# Mutating a minibinder against a Paraburkholderia BON domain protein

The target is a BON domain-containing protein from Paraburkholderia, and the sequence used may cover just one domain of it. The site combines a strand surface (I74 to K79, L84 to G86, R112 and N113), adjoining loops (S71 to N73, G87, G114 and R116) and the helical arginines R49, R53 and R60.

Target sequence: MKKANLIMTAICSLLALGTASAWAQNQASDATASAPVTASAPLSPKAMRTANRLLAKDVRRALVKVKDLDSTNIVVSAKNGLILLGGTVPAGDQIQLAVTTAQGVSGVREVRNGLRIRAPGQ

The starting binder is a 69-residue, three-helix design with no reliably predicted placement on the target.

Starting sequence: DLYRYMKIFKKMLEDYLKDPDDSEQAEFLYEFMDFLDDMAEDFDMDDPEEKKIFEEIKELMKEIKRRNQ

The two are predicted to dock like this:
């Protein structure tokens, strides 16, 4: 019953025929989905640069909230969902923490680590 | 905070000049250089400190390009 329900429940989900397309669409994957999913539409070059700056700001804001992370020397750049983390952190553990934090921000597709460990006293 | 961003970016350029053999850092830094061109539209040239650091960064980028010839 419970395990067989996985198969039958999947069929019931398909009974809402449009919703199968909707769940396969990115509507549920943007489960933070308070914003319209207009990101599937082509953006002008200026709108893409604006979206990149907004995403970088969101990542920066998320990094500032992490109290075990010294983000004062971290620069964040975004390019089409790719987040570039540059600068220094005082310990290697903070590199992983910064990358993980950035990956958790809505709209981030990939994070590239350019962080280096800051010399003692810097 | 554009000024702090530029200070960190300036330090990244200076560090690259000290150890240019780090090819991963060089590739990452070139991506930041492209971003700087896009960011120039938002740069506040009325702030003399932002203008000064922008000029210093341009000199560092020129030096890096000269060394990579």
């Amino acid at each position: 019953m419970k395990k067989a329900n996985l198969i039958m429940t999947a069929i019931c989900s398909l009974l809402a025929l449009g919703t199968a397309s909707a769940w396969a669409q990115n509507q549920a994957s943007d489960a933070t989905a308070s914003a319209p999913v207009t990101a599937s539409a082509p953006l002008s070059p200026k709108a893409m640069r604006t979206a990149n700056r907004l995403l970088a700001k969101d990542v920066r804001r998320a990094l500032v909230k992490v109290k075990d992370l010294d983000s004062t020397n971290i620069v964040v750049s975004a390019k089409n969902g790719l987040i570039l983390l540059g600068g220094t952190v005082p310990a290697g553990d903070q590199i992983q923490l910064a990358v993980t934090t950035a990956q958790g921000v809505s709209g981030v597709r990939e994070v590239r680590n350019g962080l280096r460990i800051r010399a003692p006293g810097q | 905070d554009l000024y702090r961003y530029m200070k960190i970016f300036k330090k990244m350029l200076e560090d690259y000049l000290k150890d240019p053999d780090d090819s991963e850092q060089a590739e990452f830094l070139y991506e930041f250089m492209d971003f700087l061109d896009d960011m120039a539209e938002d740069f506040d040239m009325d702030d003399p400190e932002e203008k000064k650091i922008f000029e210093e960064i341009k000199e560092l980028m020129k030096e890096i390009k000269r060394r990579n010839q």

Every structure and binding effect described here is a computed prediction, with no measurement behind it. Each candidate mutates the current lead and is compared with it.

## D38E

D38E, in binder helix 2, ranks about the same as the start. The acid gains one methylene, but neither version settles into a dependable pose, so there are no contacts to interpret.

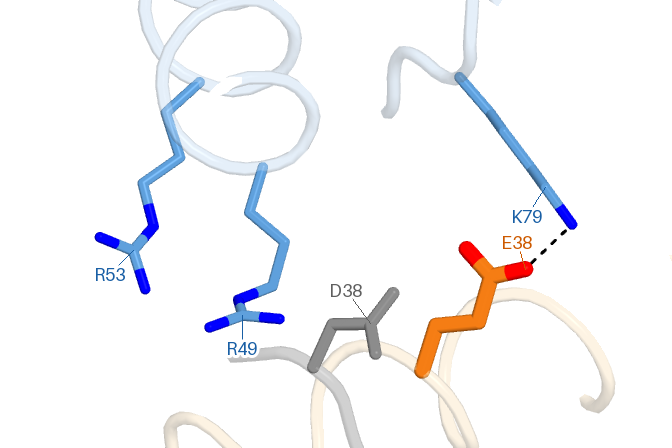
D38E near target R49, R53 and K79, with the old side chain gray, the new one orange and target residues blue. The close-ups each come from a single predicted structure, whose polar contacts are dashed; some don't hold up in repeat predictions, and the text doesn't count them.

## F32L

F32L also scores level with the start. Trading this helix 2 ring for a smaller aliphatic group leaves the binder's placement uncertain.

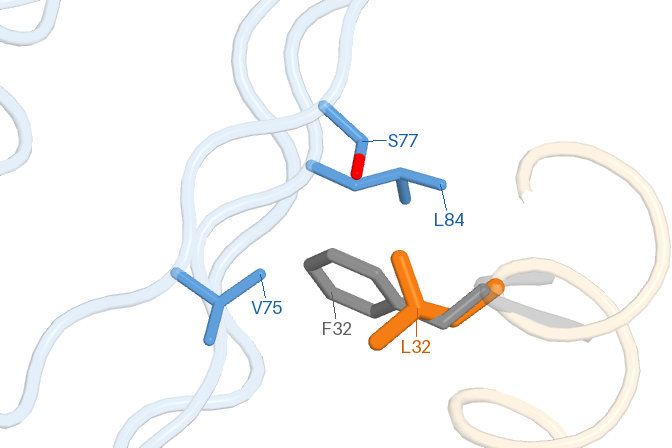
F32L near target V75, S77 and L84, with the old binder laid onto the new pose.

## F35N

F35N is predicted to improve binding greatly and becomes the current lead. The binder now has a defined pose, with N35 in helix 2 resting against target S77 and hydrogen bonding to it. A small amide plausibly suits that hydroxyl better than a bulky ring that cannot pair with it.

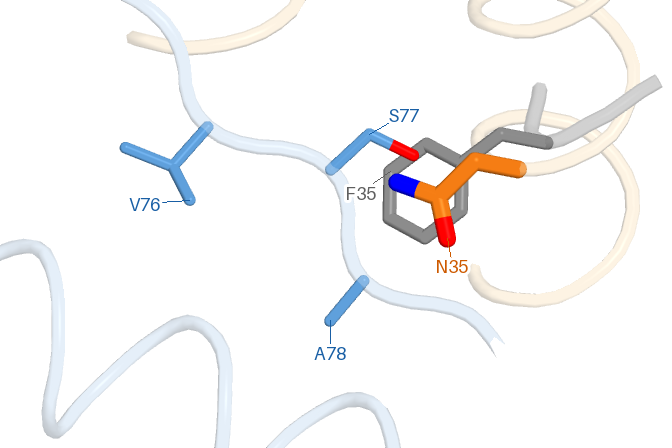
F35N beside target V76, S77 and A78.

## L60A

L60A makes no real difference to the ranking and is not kept. Neither leucine nor alanine at this helix 3 position touches the target consistently.

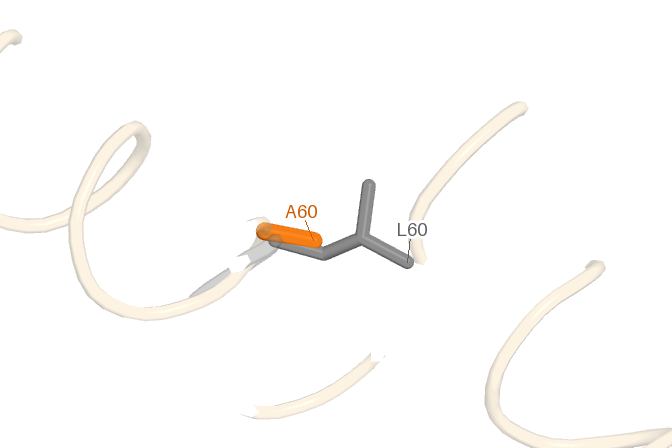
L60A, with no target residue close enough to draw.

## D34E

D34E scores about even with the current lead, which stays. In helix 2, D34 has no stable partner, while the longer E34 reaches target K79. An exposed salt bridge may gain little over leaving both charges in water.

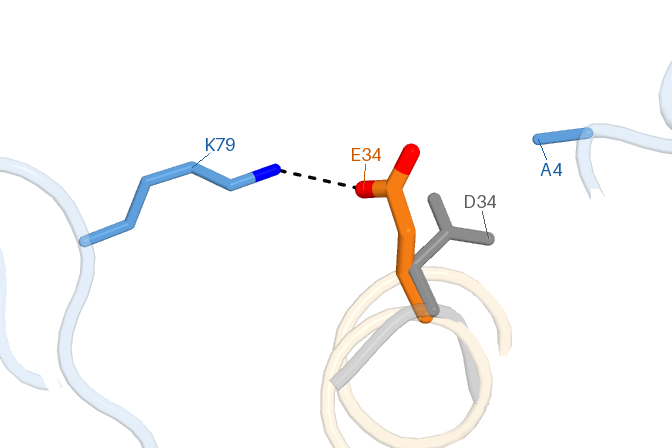
D34E with target A4 and K79, the old binder laid onto the new pose.

## F28Y+F32M

F28Y+F32M ranks far worse, and the pose becomes unreliable. In the current lead, both helix 2 rings lie on the target: F28 on L84 and R112 to G114, and F32 on V75, S77 and L84 to G86. Burying a tyrosine hydroxyl or losing the ring at 32 could be costly, but this pair cannot separate the two.

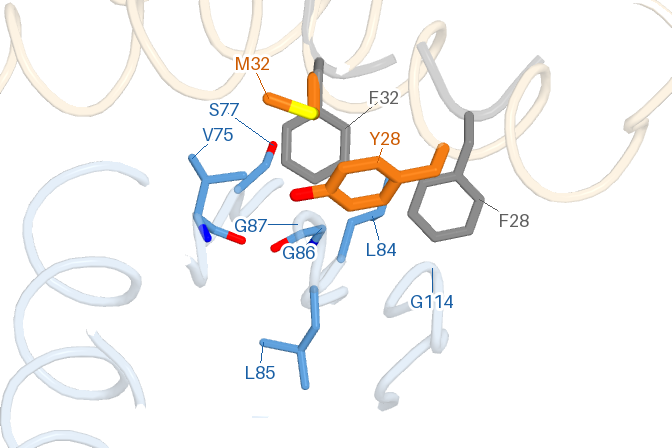
F28Y+F32M laid onto the earlier pose, near target V75, S77, L84 to G87 and G114.

## Y5D+D22P+E41D+D42E

Y5D+D22P+E41D+D42E is predicted to impair binding. In helix 1, position 5 trades packing on target V75 for a salt bridge with R60, while the loop proline at 22 gives up the bridge to R116. In helix 2, D41 gains a bridge to target R49, but E42 keeps only R53, where D42 holds both arginines. The new charge pairs apparently fail to cover the losses, though no single mutation can be blamed.

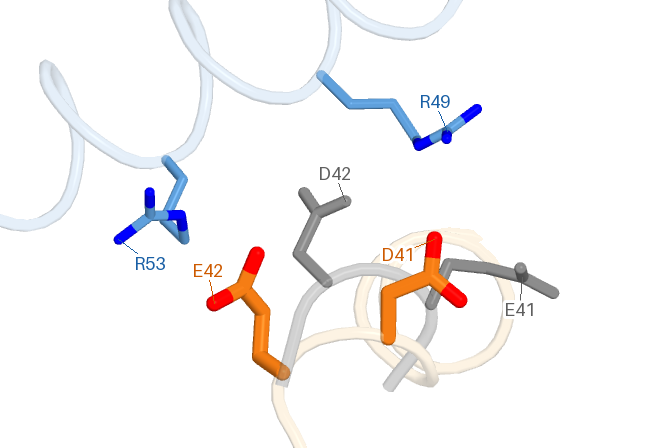
D42E and E41D near target R49 and R53, with the old binder laid onto the new pose.

## E31L+F32M+D38E+M39D

E31L+F32M+D38E+M39D, all in helix 2, scores far above the current lead and replaces it. L31 lies on target L84 as E31 does, but offers that hydrophobic neighbor an uncharged surface. M32 keeps only L84 from the ring's broader footprint, while binder F28 extends onto G86.

Among the charges, D38 merely rests on target R49, whereas E38 makes a backbone hydrogen bond with it and a salt bridge with K79. M39 only grazes target R53, but D39 pairs with it. Better matching of both hydrophobic and charged surfaces is a reasonable explanation, with the credit shared by the set. Methionine at 32 is evidently acceptable in this context.

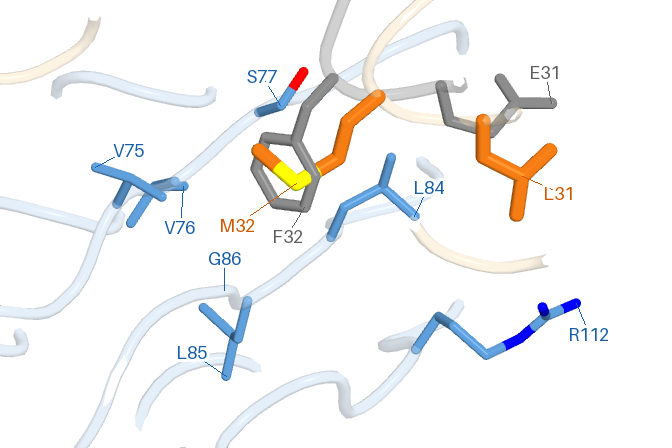
F32M and E31L against target V75 to S77, L84 to G86 and R112.

## M12F

With M12F, the candidate ranks far worse and has no trustworthy pose. M12 in helix 1 lies against target G86 and G87. Glycines expose their backbone to close packing, and a flexible methionine probably fits there in a way a rigid ring cannot.

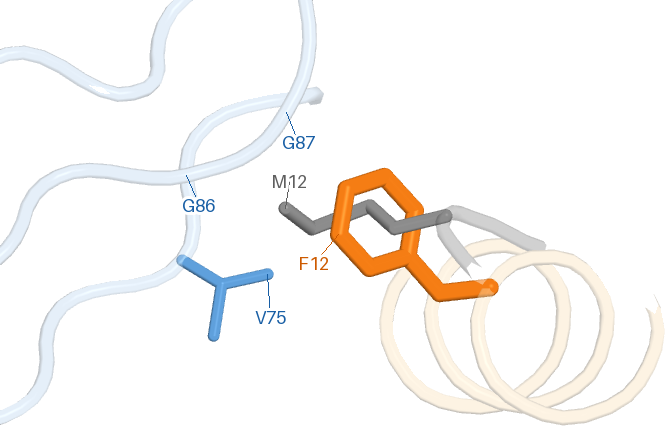
M12F beside target V75, G86 and G87.

## D1P+D42N

D1P+D42N scores far below the current lead. Binder position 1 has no lasting target contact in either form. D42, however, forms salt bridges with target K46, R49 and R53, while neutral N42 only brushes the arginines. Losing charge at this basic cluster is the likelier cause, although D42N is not tested alone.

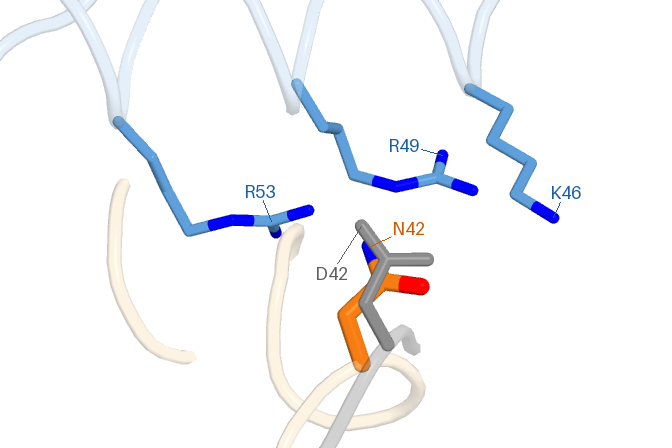
D42N facing target K46, R49 and R53.

## D39W

D39W is predicted to impair binding. Tryptophan still packs against target R53 but cannot keep the aspartate's salt bridge. Binder E41 swaps packing on R49 for a bridge to it, without rescuing the result. This spot seems to prefer charge to bulk.

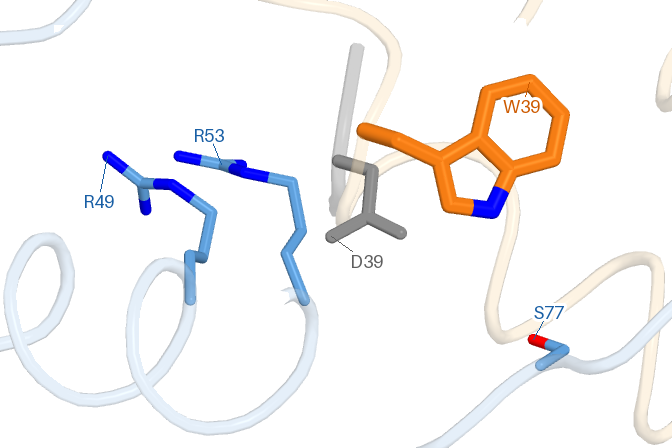
D39W near target R49, R53 and S77.

## Q25M

Q25M ranks better and is carried forward. In helix 2, Q25 hydrogen bonds to target R116, whereas M25 packs against both R116 and G114. Arginine has a hydrocarbon stem as well as a charged tip, and covering that surface may be worth more than an exposed hydrogen bond.

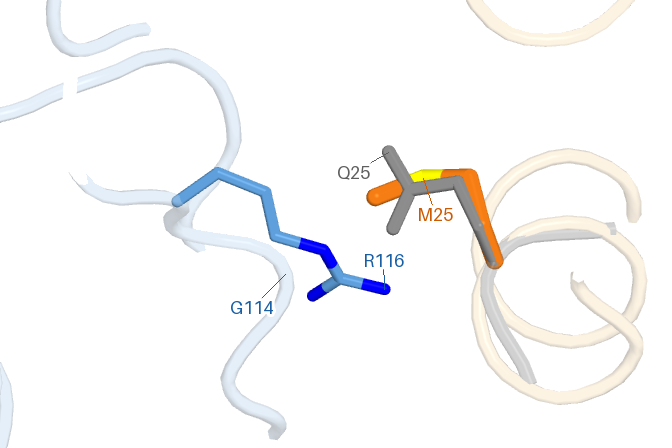
Q25M beside target G114 and R116.

## M45L+D46R

M45L+D46R scores above the current lead and takes its place. Both positions sit in the binder loop after helix 2, with no persistent target contact before or after, so the contacts do not explain the gain.

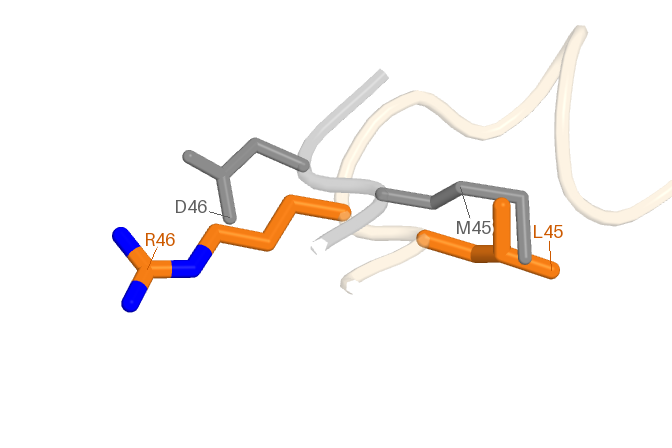
M45L+D46R, with no target residue within drawing range.

## Y5F+F54Y

Y5F+F54Y leaves the ranking essentially unchanged and is not adopted. F5 retains the tyrosine's packing on target V75 and adds S77, suggesting the hydroxyl is dispensable. Position 54, in helix 3, stays out of the interface with either ring.

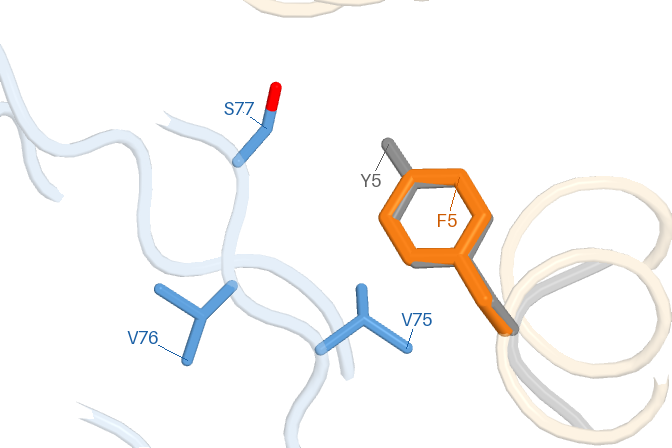
Y5F near target V75, V76 and S77.

## D19E+F28I

D19E+F28I ranks worse than the current lead. Neither acid at binder loop position 19 holds a target contact. F28 spreads across target L84 to G86 and R112 to G114, but I28 retains only R112. That shrunken footprint is the natural suspect, and a new hydrogen bond from binder N35 to the target A78 backbone does not compensate.

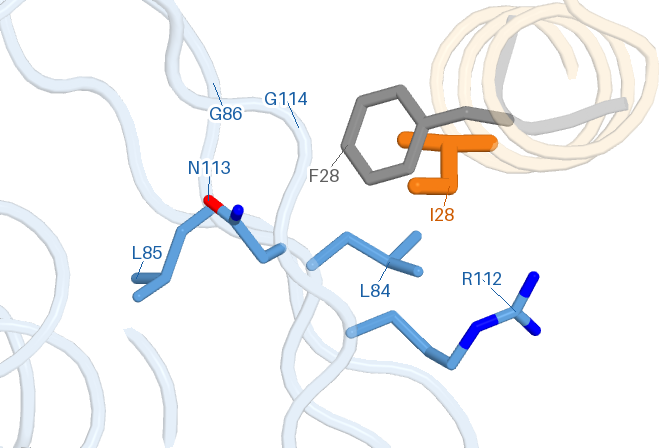
F28I from D19E+F28I, over target L84 to G86 and R112 to G114.

## F28I+D34E

F28I+D34E likewise scores below the current lead. Here I28 touches target N113 and G114, again missing L84 to G86. Position 34 has no regular partner with either acid, so suspicion stays on position 28.

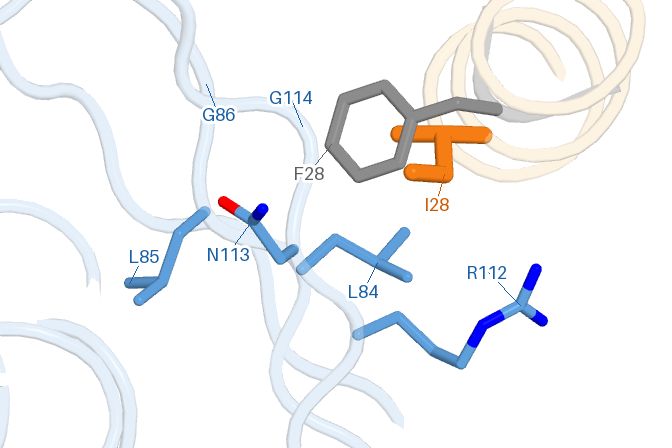
F28I from F28I+D34E, over target L84 to G86 and R112 to G114.

## D34E on the updated lead

D34E alone has no appreciable predicted effect on binding and is left out. Like D34, E34 makes no sustained contact here, and the earlier bridge to target K79 does not recur.

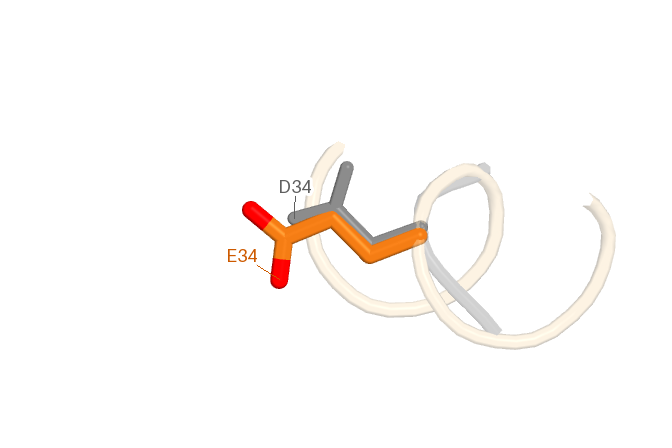
D34E, with no target residue near enough to show.

## I8Y+M12G+L31I+E38D

For I8Y+M12G+L31I+E38D the ranking is far worse, and the placement turns uncertain. Each mutation alters an existing contact: binder I8 on target N73 and V75, M12 on G86 and G87, L31 on L84, and E38 with K79. Tyrosine adds bulk, glycine removes a side chain and can weaken helix 1, isoleucine shifts the branching, and aspartate shortens the reach. Any of these could contribute.

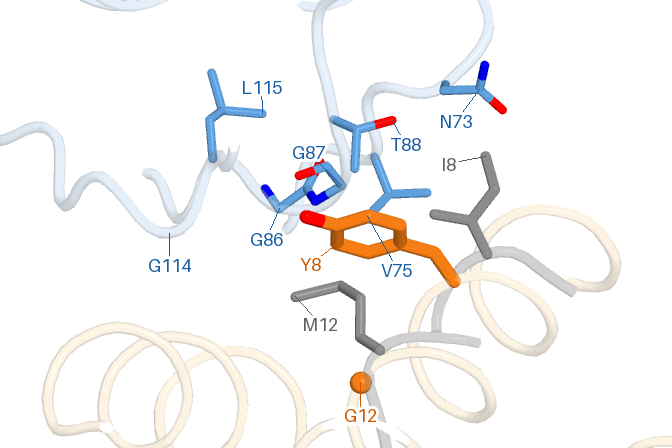
I8Y and M12G laid onto the earlier pose, near target N73, V75, G86 to T88, G114 and L115.

## F28I

F28I by itself is predicted to impair binding. I28 reaches target R112 to G114 but loses L84 to G86, as in both earlier pairings. This isolates the cost of the mutation and suggests that a broad, flat ring spans both stretches better than a short, branched side chain.

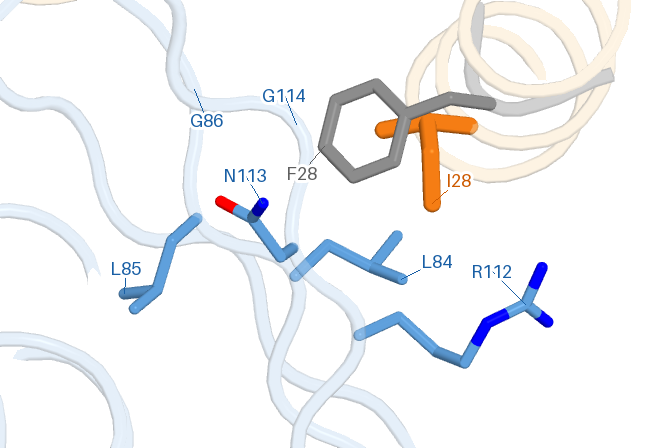
F28I alone, over target L84 to G86 and R112 to G114.

## The resulting design

The best design carries Q25M+E31L+F32M+N-terminal residues unchanged in helix 1, together with F35N+D38E+M39D+M45L+D46R. It ranks far better than the start and has a confidently predicted interface.

Final sequence: DLYRYMKIFKKMLEDYLKDPDDSEMAEFLYLMMDNLDEDAEDFDLRDPEEKKIFEEIKELMKEIKRRNQ

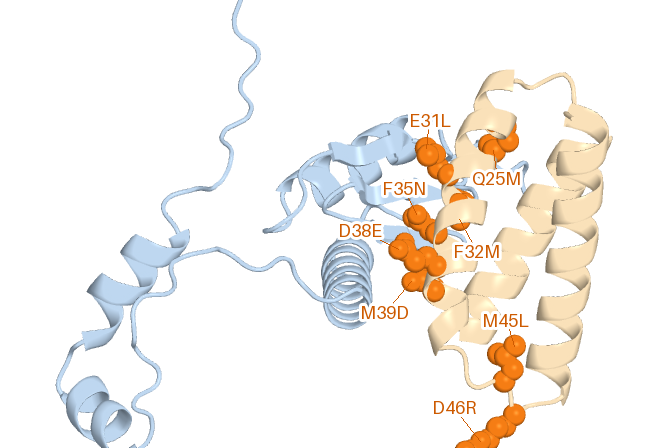
The final complex, with the target pale blue, the binder pale orange and side chains that differ from the start as orange spheres.

## What this target wants from a binder

The predictions favor a mostly hydrophobic face over the target's strands and loops. Binder F28 covers target L84 to G86 and R112 to G114, with L31 and M32 on L84 and M25 on G114 and R116. Helix 1 supplies Y5 (phenylalanine appears equivalent) on V75, I8 on N73 and V75, and a flexible M12 on G86 and G87. Position 35 is best left small and polar, as an asparagine bonding to target S77.

Around that face, the models favor acids opposite the target's basic residues: binder D22 with R116, E38 with K79, E41 with R49, and D42 with R49 and R53. Aspartate also beats tryptophan at 39, although its bridge to R53 is not a steady feature of the final model. Binder R4 hydrogen bonds to the target T72 backbone, but sits near the like charge of R60.

The predictions argue against phenylalanine at 12 or 35, isoleucine at 28, tryptophan at 39 and, less directly, loss of charge at 42. They favor L45 with R46 for reasons the contacts do not reveal, and give no reward for lengthening the acid at 34.